Mutations in a nanobody designed against the GlcA/glcB antiterminator PRD domain

The target was the PRD domain of the GlcA/glcB genes antiterminator from Staphylococcus carnosus: EVRLTNEIINKSILIMEHDLKYKIDTNSIQYQRFIRHIQFLIRRLQKGEIIQVNDEFGNMLKAHYPLCYNIAVKIIKMMQQHLDVEVYEAELIYLTLHINHFTQQNEKN

The starting nanobody, numbered sequentially and not by an antibody scheme, was: QWQLVESGGGLVQAGGSLRLSCTASGFTSPINIMGWYRQTAGNEREWVAFILVDGKSSYADSVKGRFTISRDNAKNTVYLQMNSLKPEDTAVYYCAAVKADDEIVRQYWGQGTPVTVSS

In silico complex, binder last:
């Protein structure tokens, strides 16, 4: 439902702002792209679509992008609770990569 | 339409070196992660090394210190420099690519290049 999707998006942004320690500019193109990624992720989970990649990628991302990885884990856990679905490693990898890209495009520190 | 092409495999004596290459073509946007797996007959593919678009890399413990992965983003090419080769490194080496587009993430495989390390 649209209301549930918006709630998940809002909580995702709160998780990011808390862990990144800055306010996200909701007028930026980077914000719009990130929200689109979340929306596609939710749609895949609700349809039961499964994307498969090797879970060694997850270990690499955790080692090299620990902040982004931890944020992705928190968002995924929140989504699993709201949607009552199982989320596979590929979506964690997907989200971590997009969070990392978002932080680089918005980077001042 | 897309293609991952490995090269550089062959026969080498233990203690020797080989350099593998993998070139990606037919992809419409940059590839986020490139890397290598290897496989012996009857076994699952084993991870060897990954490299991110920004050059950060990770290695399996069994190859750490002996193998070096690098990439040329302009050519969508990844390299695996394999030094101090051991007979247990004998396998078919597969190039792997992970691409995260705006809508989906997928993993792609090459056809493999055989490496034999003789004792």
């Amino acid at each position: 439902e649209v209301r549930l999707t918006n709630e998940i998006i809002n909580k995702s942004i709160l998780i990011m702002e808390h862990d990144l320690k800055y306010k996200i500019d909701t007028n930026s193109i980077q914000y719009q792209r990130f929200i689109r990624h979340i929306q596609f992720l939710i749609r895949r989970l609700q349809k039961g679509e499964i994307i498969q990649v090797n879970d060694e990628f997850g270990n690499m991302l955790k080692a090299h992008y620990p902040l982004c990885y931890n944020i992705a884990v928190k968002i995924i856990k929140m989504m699993q609770q709201h949607l009552d679905v199982e989320v596979y490693e590929a979506e964690l990898i997907y989200l971590t990569l997009h969070i990392n890209h978002f932080t680089q495009q918005n980077e001042k520190n | 339409q897309w293609q991952l092409v490995e090269s550089g495999g062959g026969l080498v004596q233990a203690g020797g070196s080989l350099r593998l290459s993998c070139t990606a073509s037919g992809f419409t946007s940059p590839i986020n992660i490139m890397g290598w797996y290897r496989q012996t007959a009857g076994n699952e593919r084993e991870w060897v090394a990954f490299i991110l678009v920004d050059g950060k890399s990770s290695y399996a413990d069994s190859v750490k210190g002996r193998f070096t992965i690098s990439r040329d983003n302009a050519k969508n090419t990844v390299y695996l420099q394999m030094n101090s080769l051991k007979p247990e490194d004998t396998a078919v080496y597969y190039c792997a690519a992970v691409k995260a587009d705006d809508e989906i993430v997928r993993q792609y495989w090459g056809q493999g290049t055989p490496v034999t390390v003789s004792s």

All structures and outcomes came from comparing computer-predicted interfaces, and none was measured.

The first mutant, K56Y/V98L, was predicted to be tolerated, with no gain over the starting design, which remained the reference. The tyrosine kept the lysine's contact with target H64 and also reached M60, while leucine lay against target F57 as valine had. Small gains and losses elsewhere may have cancelled out.

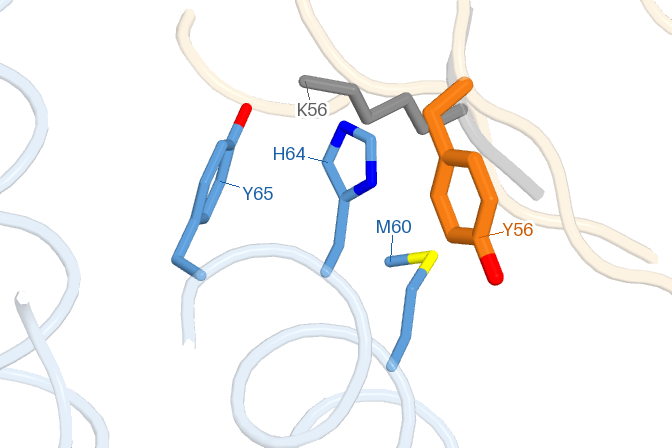
K56Y is shown with the old side chain in gray, the new in orange, and target M60, H64 and Y65 in blue. The close-ups each come from a single predicted structure, whose polar contacts are dashed; some don't hold up in repeat predictions, and the text doesn't count them.

K56I/D101S/E103I/V105M was probably less likely to bind, by the model. The original residues had touched target H64, F40, A90 and Y94 and made backbone hydrogen bonds to H98 and R44. The mutant could not be placed reliably, so no single mutation could be blamed.

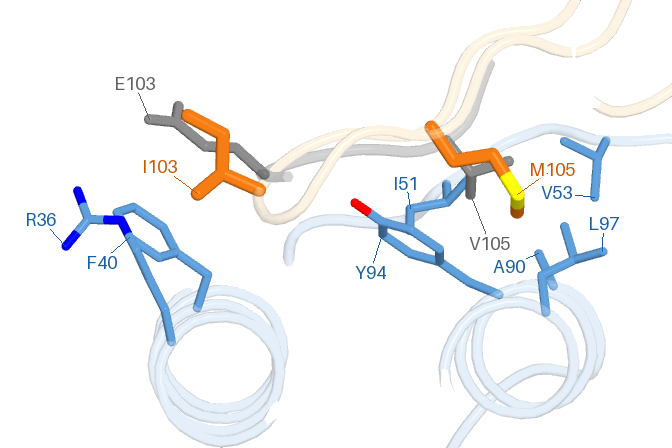
V105M and E103I are shown with target R36, F40, A90 and Y94.

N32D/V98L/I104T/V105L was predicted to be advantageous and became the reference. In CDR1, D32 kept the contact with target L97 and added a hydrogen bond to H101. In CDR3, L98 stayed on target F57, and T104 traded contact with target I51 for a backbone hydrogen bond to Y94. Where binder V105 had touched target A90 and Y94, the longer leucine reached I51, V53, I93 and Y94. Fuller hydrophobic packing and the new bonds were both plausible contributors.

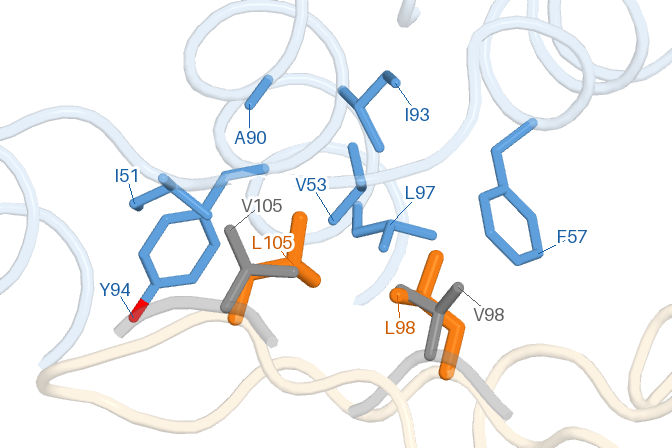
V105L and V98L are shown with target I51, V53, F57, I93 and Y94.

S57H/E103V was computed to be favorable, and both mutations were carried forward. Binder residue 57 kept its backbone hydrogen bond to target H64, while residue 103 still lay on target F40 and bonded through its backbone to R44 and Y94. These unchanged contacts did not explain the gain.

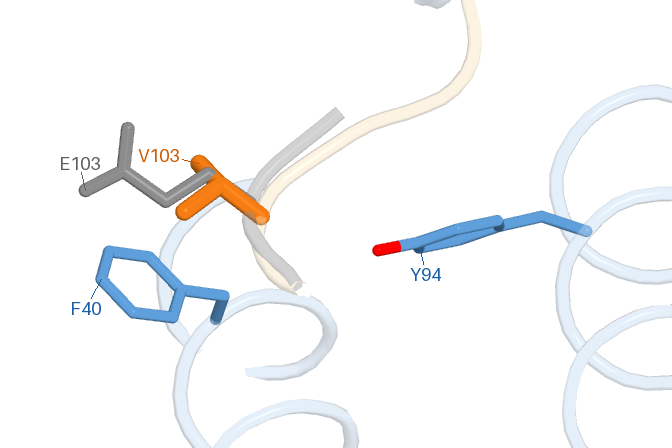
E103V is shown beside target F40 and Y94.

D32V/V103M was expected to hurt. Valine at binder position 32 still touched target L97 but had no polar group to bond with H101. Methionine at 103 kept the backbone bond to target Y94 while losing F40 and R44. Either change could have accounted for the decline.

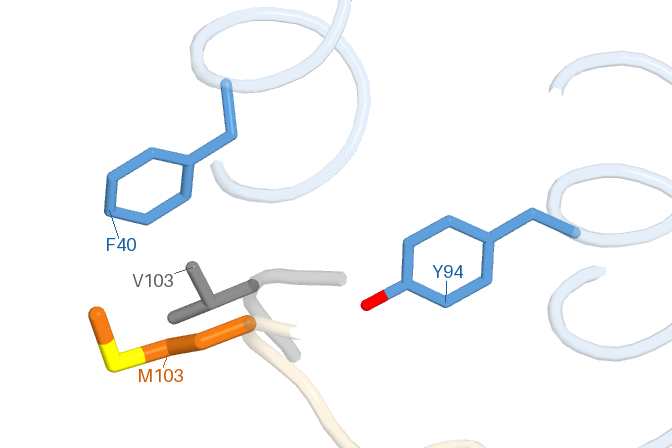
V103M is shown beside target F40 and Y94.

S58D/D101T was computed to be neutral and was not kept. Aspartate preserved the serine's hydrogen bond to target H64. Threonine gave up a backbone bond to target Y94 for contact with R33 and a hydrogen bond to E107. Binder S29 also reached E107, but V103 came away from target F40, perhaps offsetting the additions.

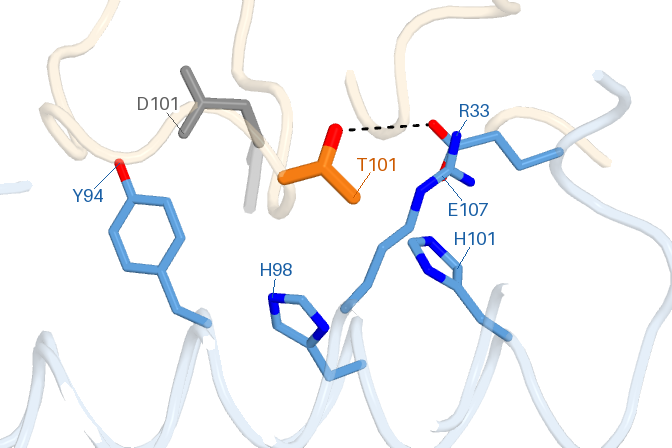
D101T is shown with target R33, Y94 and E107.

L98V/V103E left the nanobody about as likely to bind, by the model, and the reference stood. The shorter valine held target F57 but lost V53. Glutamate formed a salt bridge with target R36 and retained F40 and R44, though not the backbone bond to Y94. A better charge match may have balanced poorer packing.

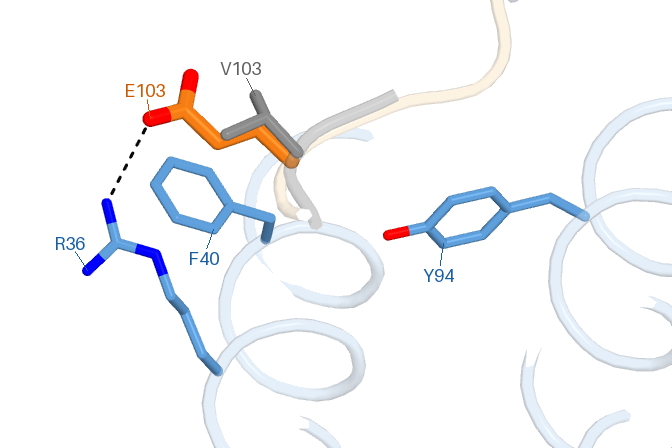
V103E is shown with target R36, F40 and Y94.

D32Q/I33V/I51W/L105W was predicted to be severely damaging. Binder Q32 only grazed target H101, V33 exchanged target M60 for L97, and binder W51, replacing an already peripheral residue, found no lasting partner. Tryptophan at 105 left target I51, V53 and I93 to lie along Y94, L97 and H98. The whole nanobody shifted, possibly because this ring was too bulky for the leucine's site.

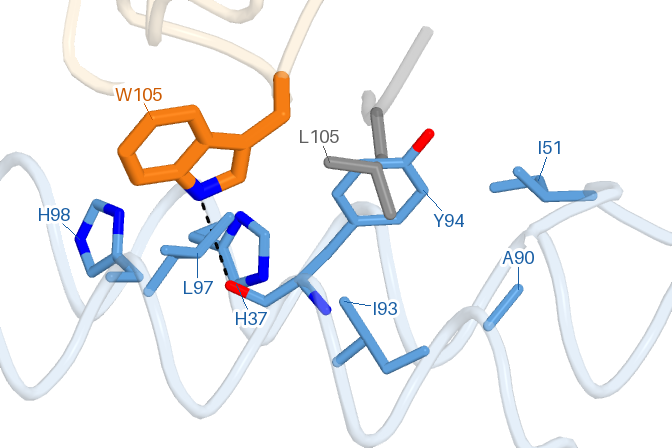
L105W is shown with target I51, I93, Y94, L97 and H98.

By prediction, L52F/S58R was tolerated without benefit, and it was set aside. Phenylalanine stayed against target M60 and Y65 and touched L61 in place of H64. Arginine lost the serine's hydrogen bond to target H64 and rested on M60. This largely nonpolar patch seemed to accept more than one arrangement.

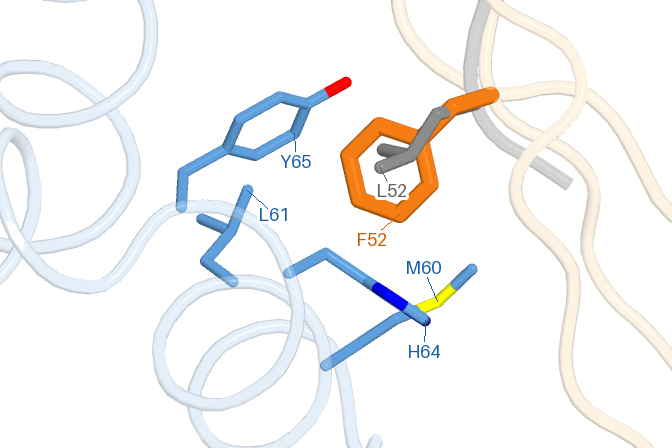
L52F is shown among target M60, L61, H64 and Y65.

T104F was computed to be probably unfavorable. The backbone bond to target Y94 survived, but the ring gained no packing of its own. Neighboring binder L105 lost target I51, and binder Q107 lost its hydrogen bond to the backbone of target N54, suggesting that CDR3 had been unsettled.

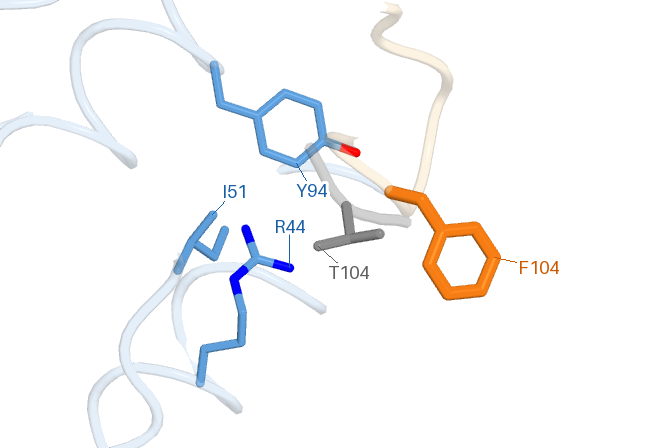
T104F is shown with target R44, I51 and Y94.

F50D/L52M/A100F/V103W made binding less likely in the model. The larger CDR3 rings spread across the target, F100 over H37, Y94 and H98, and W103 over R33, R36, H37 and F40. Binder M52 exchanged target H64 for L61. Aspartate at 50 lost target E56 and put a charge against the nonpolar F57 and M60, a plausible cost that this mutant did not isolate.

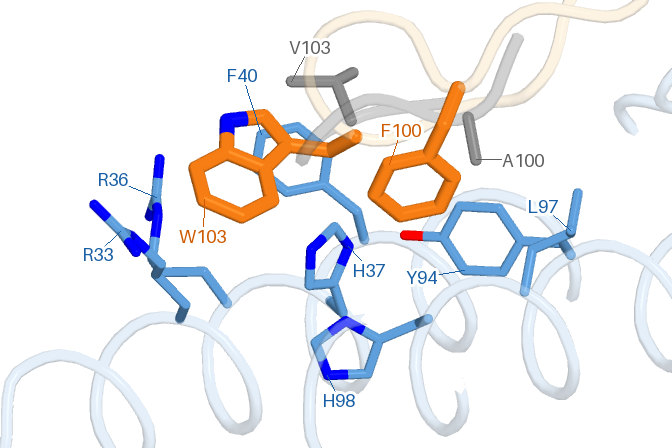
V103W and A100F are shown with target R33, R36, H37, F40, Y94 and H98.

D32T/L52M was predicted to be damaging. Threonine retained target L97 but lost the hydrogen bond to H101, and methionine again touched target L61 instead of H64. Phenylalanine at 52 had made that same exchange in a tolerated mutant, so suspicion fell more on the loss of binder D32.

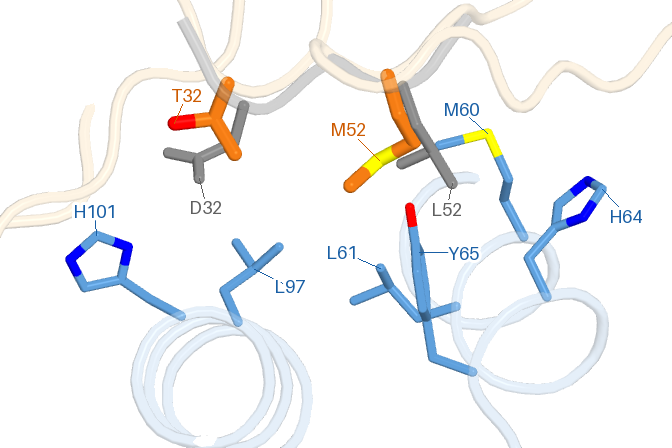
L52M and D32T are shown with target M60, L61, Y65, L97 and H101.

T104W was expected to make little difference, and threonine was retained. Tryptophan kept the backbone bond to target Y94 and added packing against R44 and I51. That packing, which phenylalanine had lacked, may have just compensated for the cost of fitting a ring here.

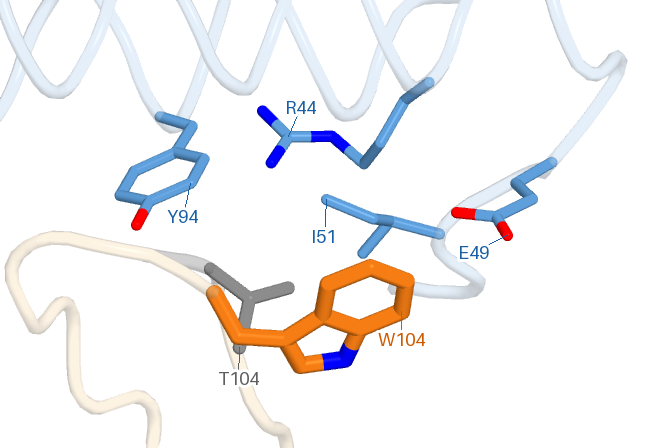
T104W is shown with target R44, E49, I51 and Y94.

D32L/D54I/S58Y/V103L was far less likely to bind, by the model. It replaced the side chains that had hydrogen-bonded to target H101, Y65 and H64, and enlarged the one on F40. Losing those bonds together may have mattered, but no dependable structure emerged to show it.

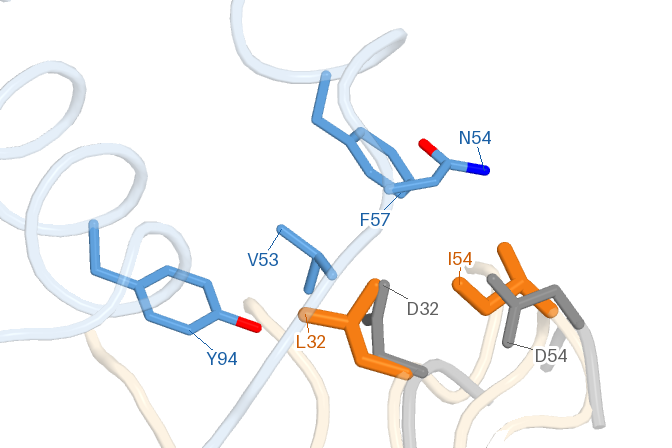
D32L and D54I are shown near target V53, N54, F57 and Y94, with the old binder laid onto the new pose.

L98W was computed to be unfavorable. Leucine had touched both target V53 and F57, whereas tryptophan touched only F57. Binder L105 also lost target I51, and binder S58 and Q107 lost hydrogen bonds to target H64 and N54, respectively. The ring was apparently too large to fit without disturbing other contacts.

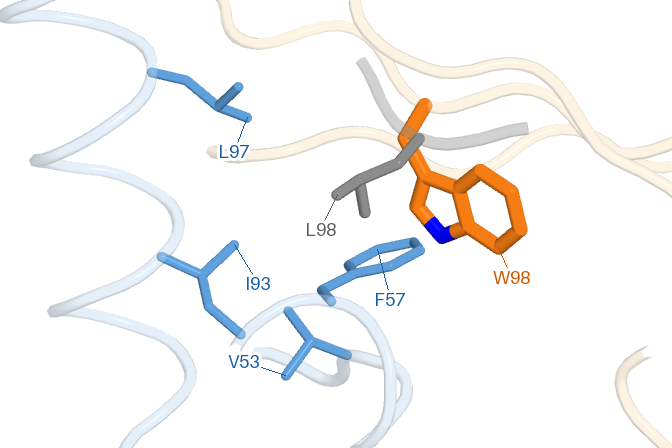
L98W is shown with target V53, F57, I93 and L97.

D32N/D54Y was expected to hurt greatly. Asparagine held neither target L97 nor H101. Binder residue 54, previously bonded to target Y65, moved to H101, Q104, Q105 and K108 as the nanobody changed position. Its new contacts apparently did not make up for the disruption of the old arrangement.

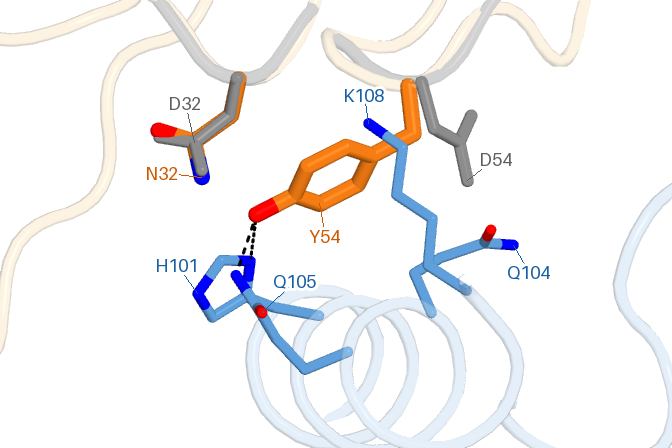
D54Y and D32N are shown near target H101, Q104, Q105 and K108, with the old binder laid onto the new pose.

L52Y/K56M/D101M/D102V was predicted to be highly damaging. In the reference, L52 and K56 had covered the patch around target H64, D101 and D102 had made backbone bonds to target Y94, and D102 had paired with target R36. Removing two acids near target arginines was a possible cause, though the mutant's placement was too uncertain to tell.

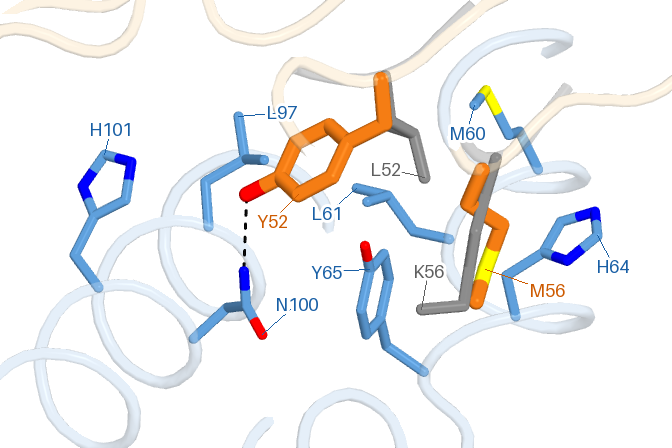
L52Y and K56M are shown with target M60, L61, H64 and Y65.

V103E alone was computed to be strongly favorable and became the reference. Like valine, glutamate lay on target F40 and bonded through its backbone to R44. It lost the backbone bond to Y94, but its carboxylate formed a salt bridge with target R36. The neutral L98V/V103E differed from this mutant only at 98, which supported leucine there. Restoring glutamate also implied that the earlier gain from S57H/E103V had come from the histidine, for reasons the contacts did not reveal.

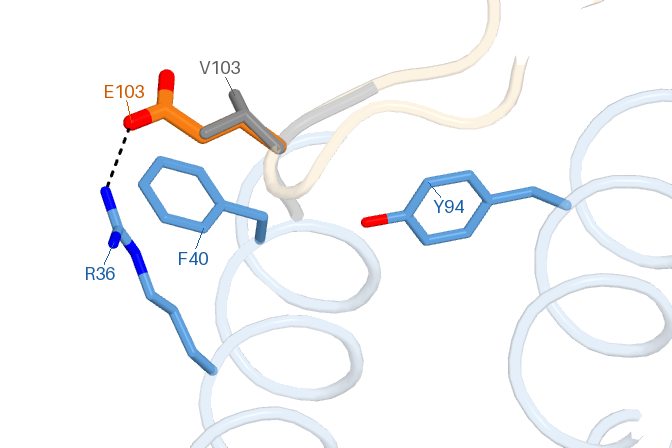
V103E is shown beside target R36, F40 and Y94.

This design was the best overall. It carried N32D/S57H/V98L/I104T/V105L, had a confidently modelled interface, and was predicted to be far more likely to bind than the start. Its sequence was: QWQLVESGGGLVQAGGSLRLSCTASGFTSPIDIMGWYRQTAGNEREWVAFILVDGKHSYADSVKGRFTISRDNAKNTVYLQMNSLKPEDTAVYYCAALKADDETLRQYWGQGTPVTVSS

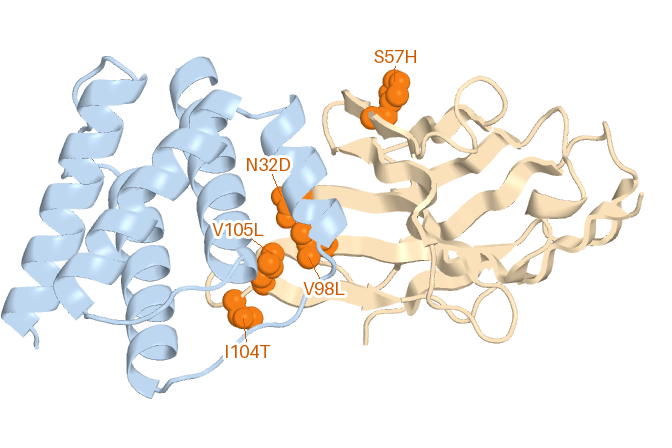
The final complex is shown with the target in pale blue, the binder in pale orange, and side chains that differ from the start as orange spheres.

The predictions favored medium-sized hydrophobic side chains in CDR3, with binder L98 on target V53 and F57, and binder L105 among target I51, V53, A90, I93 and Y94. Binder I33, F50 and L52 extended the nonpolar cover across target F57, M60 and L61. Around it, the model preferred acids on the binder: E103 paired with target R36, D102 with R33, D32 with H101 and D54 with Y65. The evidence was most direct for E103. Every mutant that replaced D32 fared worse, although each carried other mutations. Histidine was favored at binder position 57, while 56, 58, 101 and 104 accepted some substitutions without gain.

The predictions argued against tryptophan or valine at binder position 98 and probably phenylalanine at 104. On the weaker evidence of combined mutations, they also disfavored tryptophan at 105, aspartate at 50 and removal of the acids at 32, 54 and 102. Extra contact from larger aromatic rings did not by itself improve predicted binding, which appeared to depend more on matching size and charge.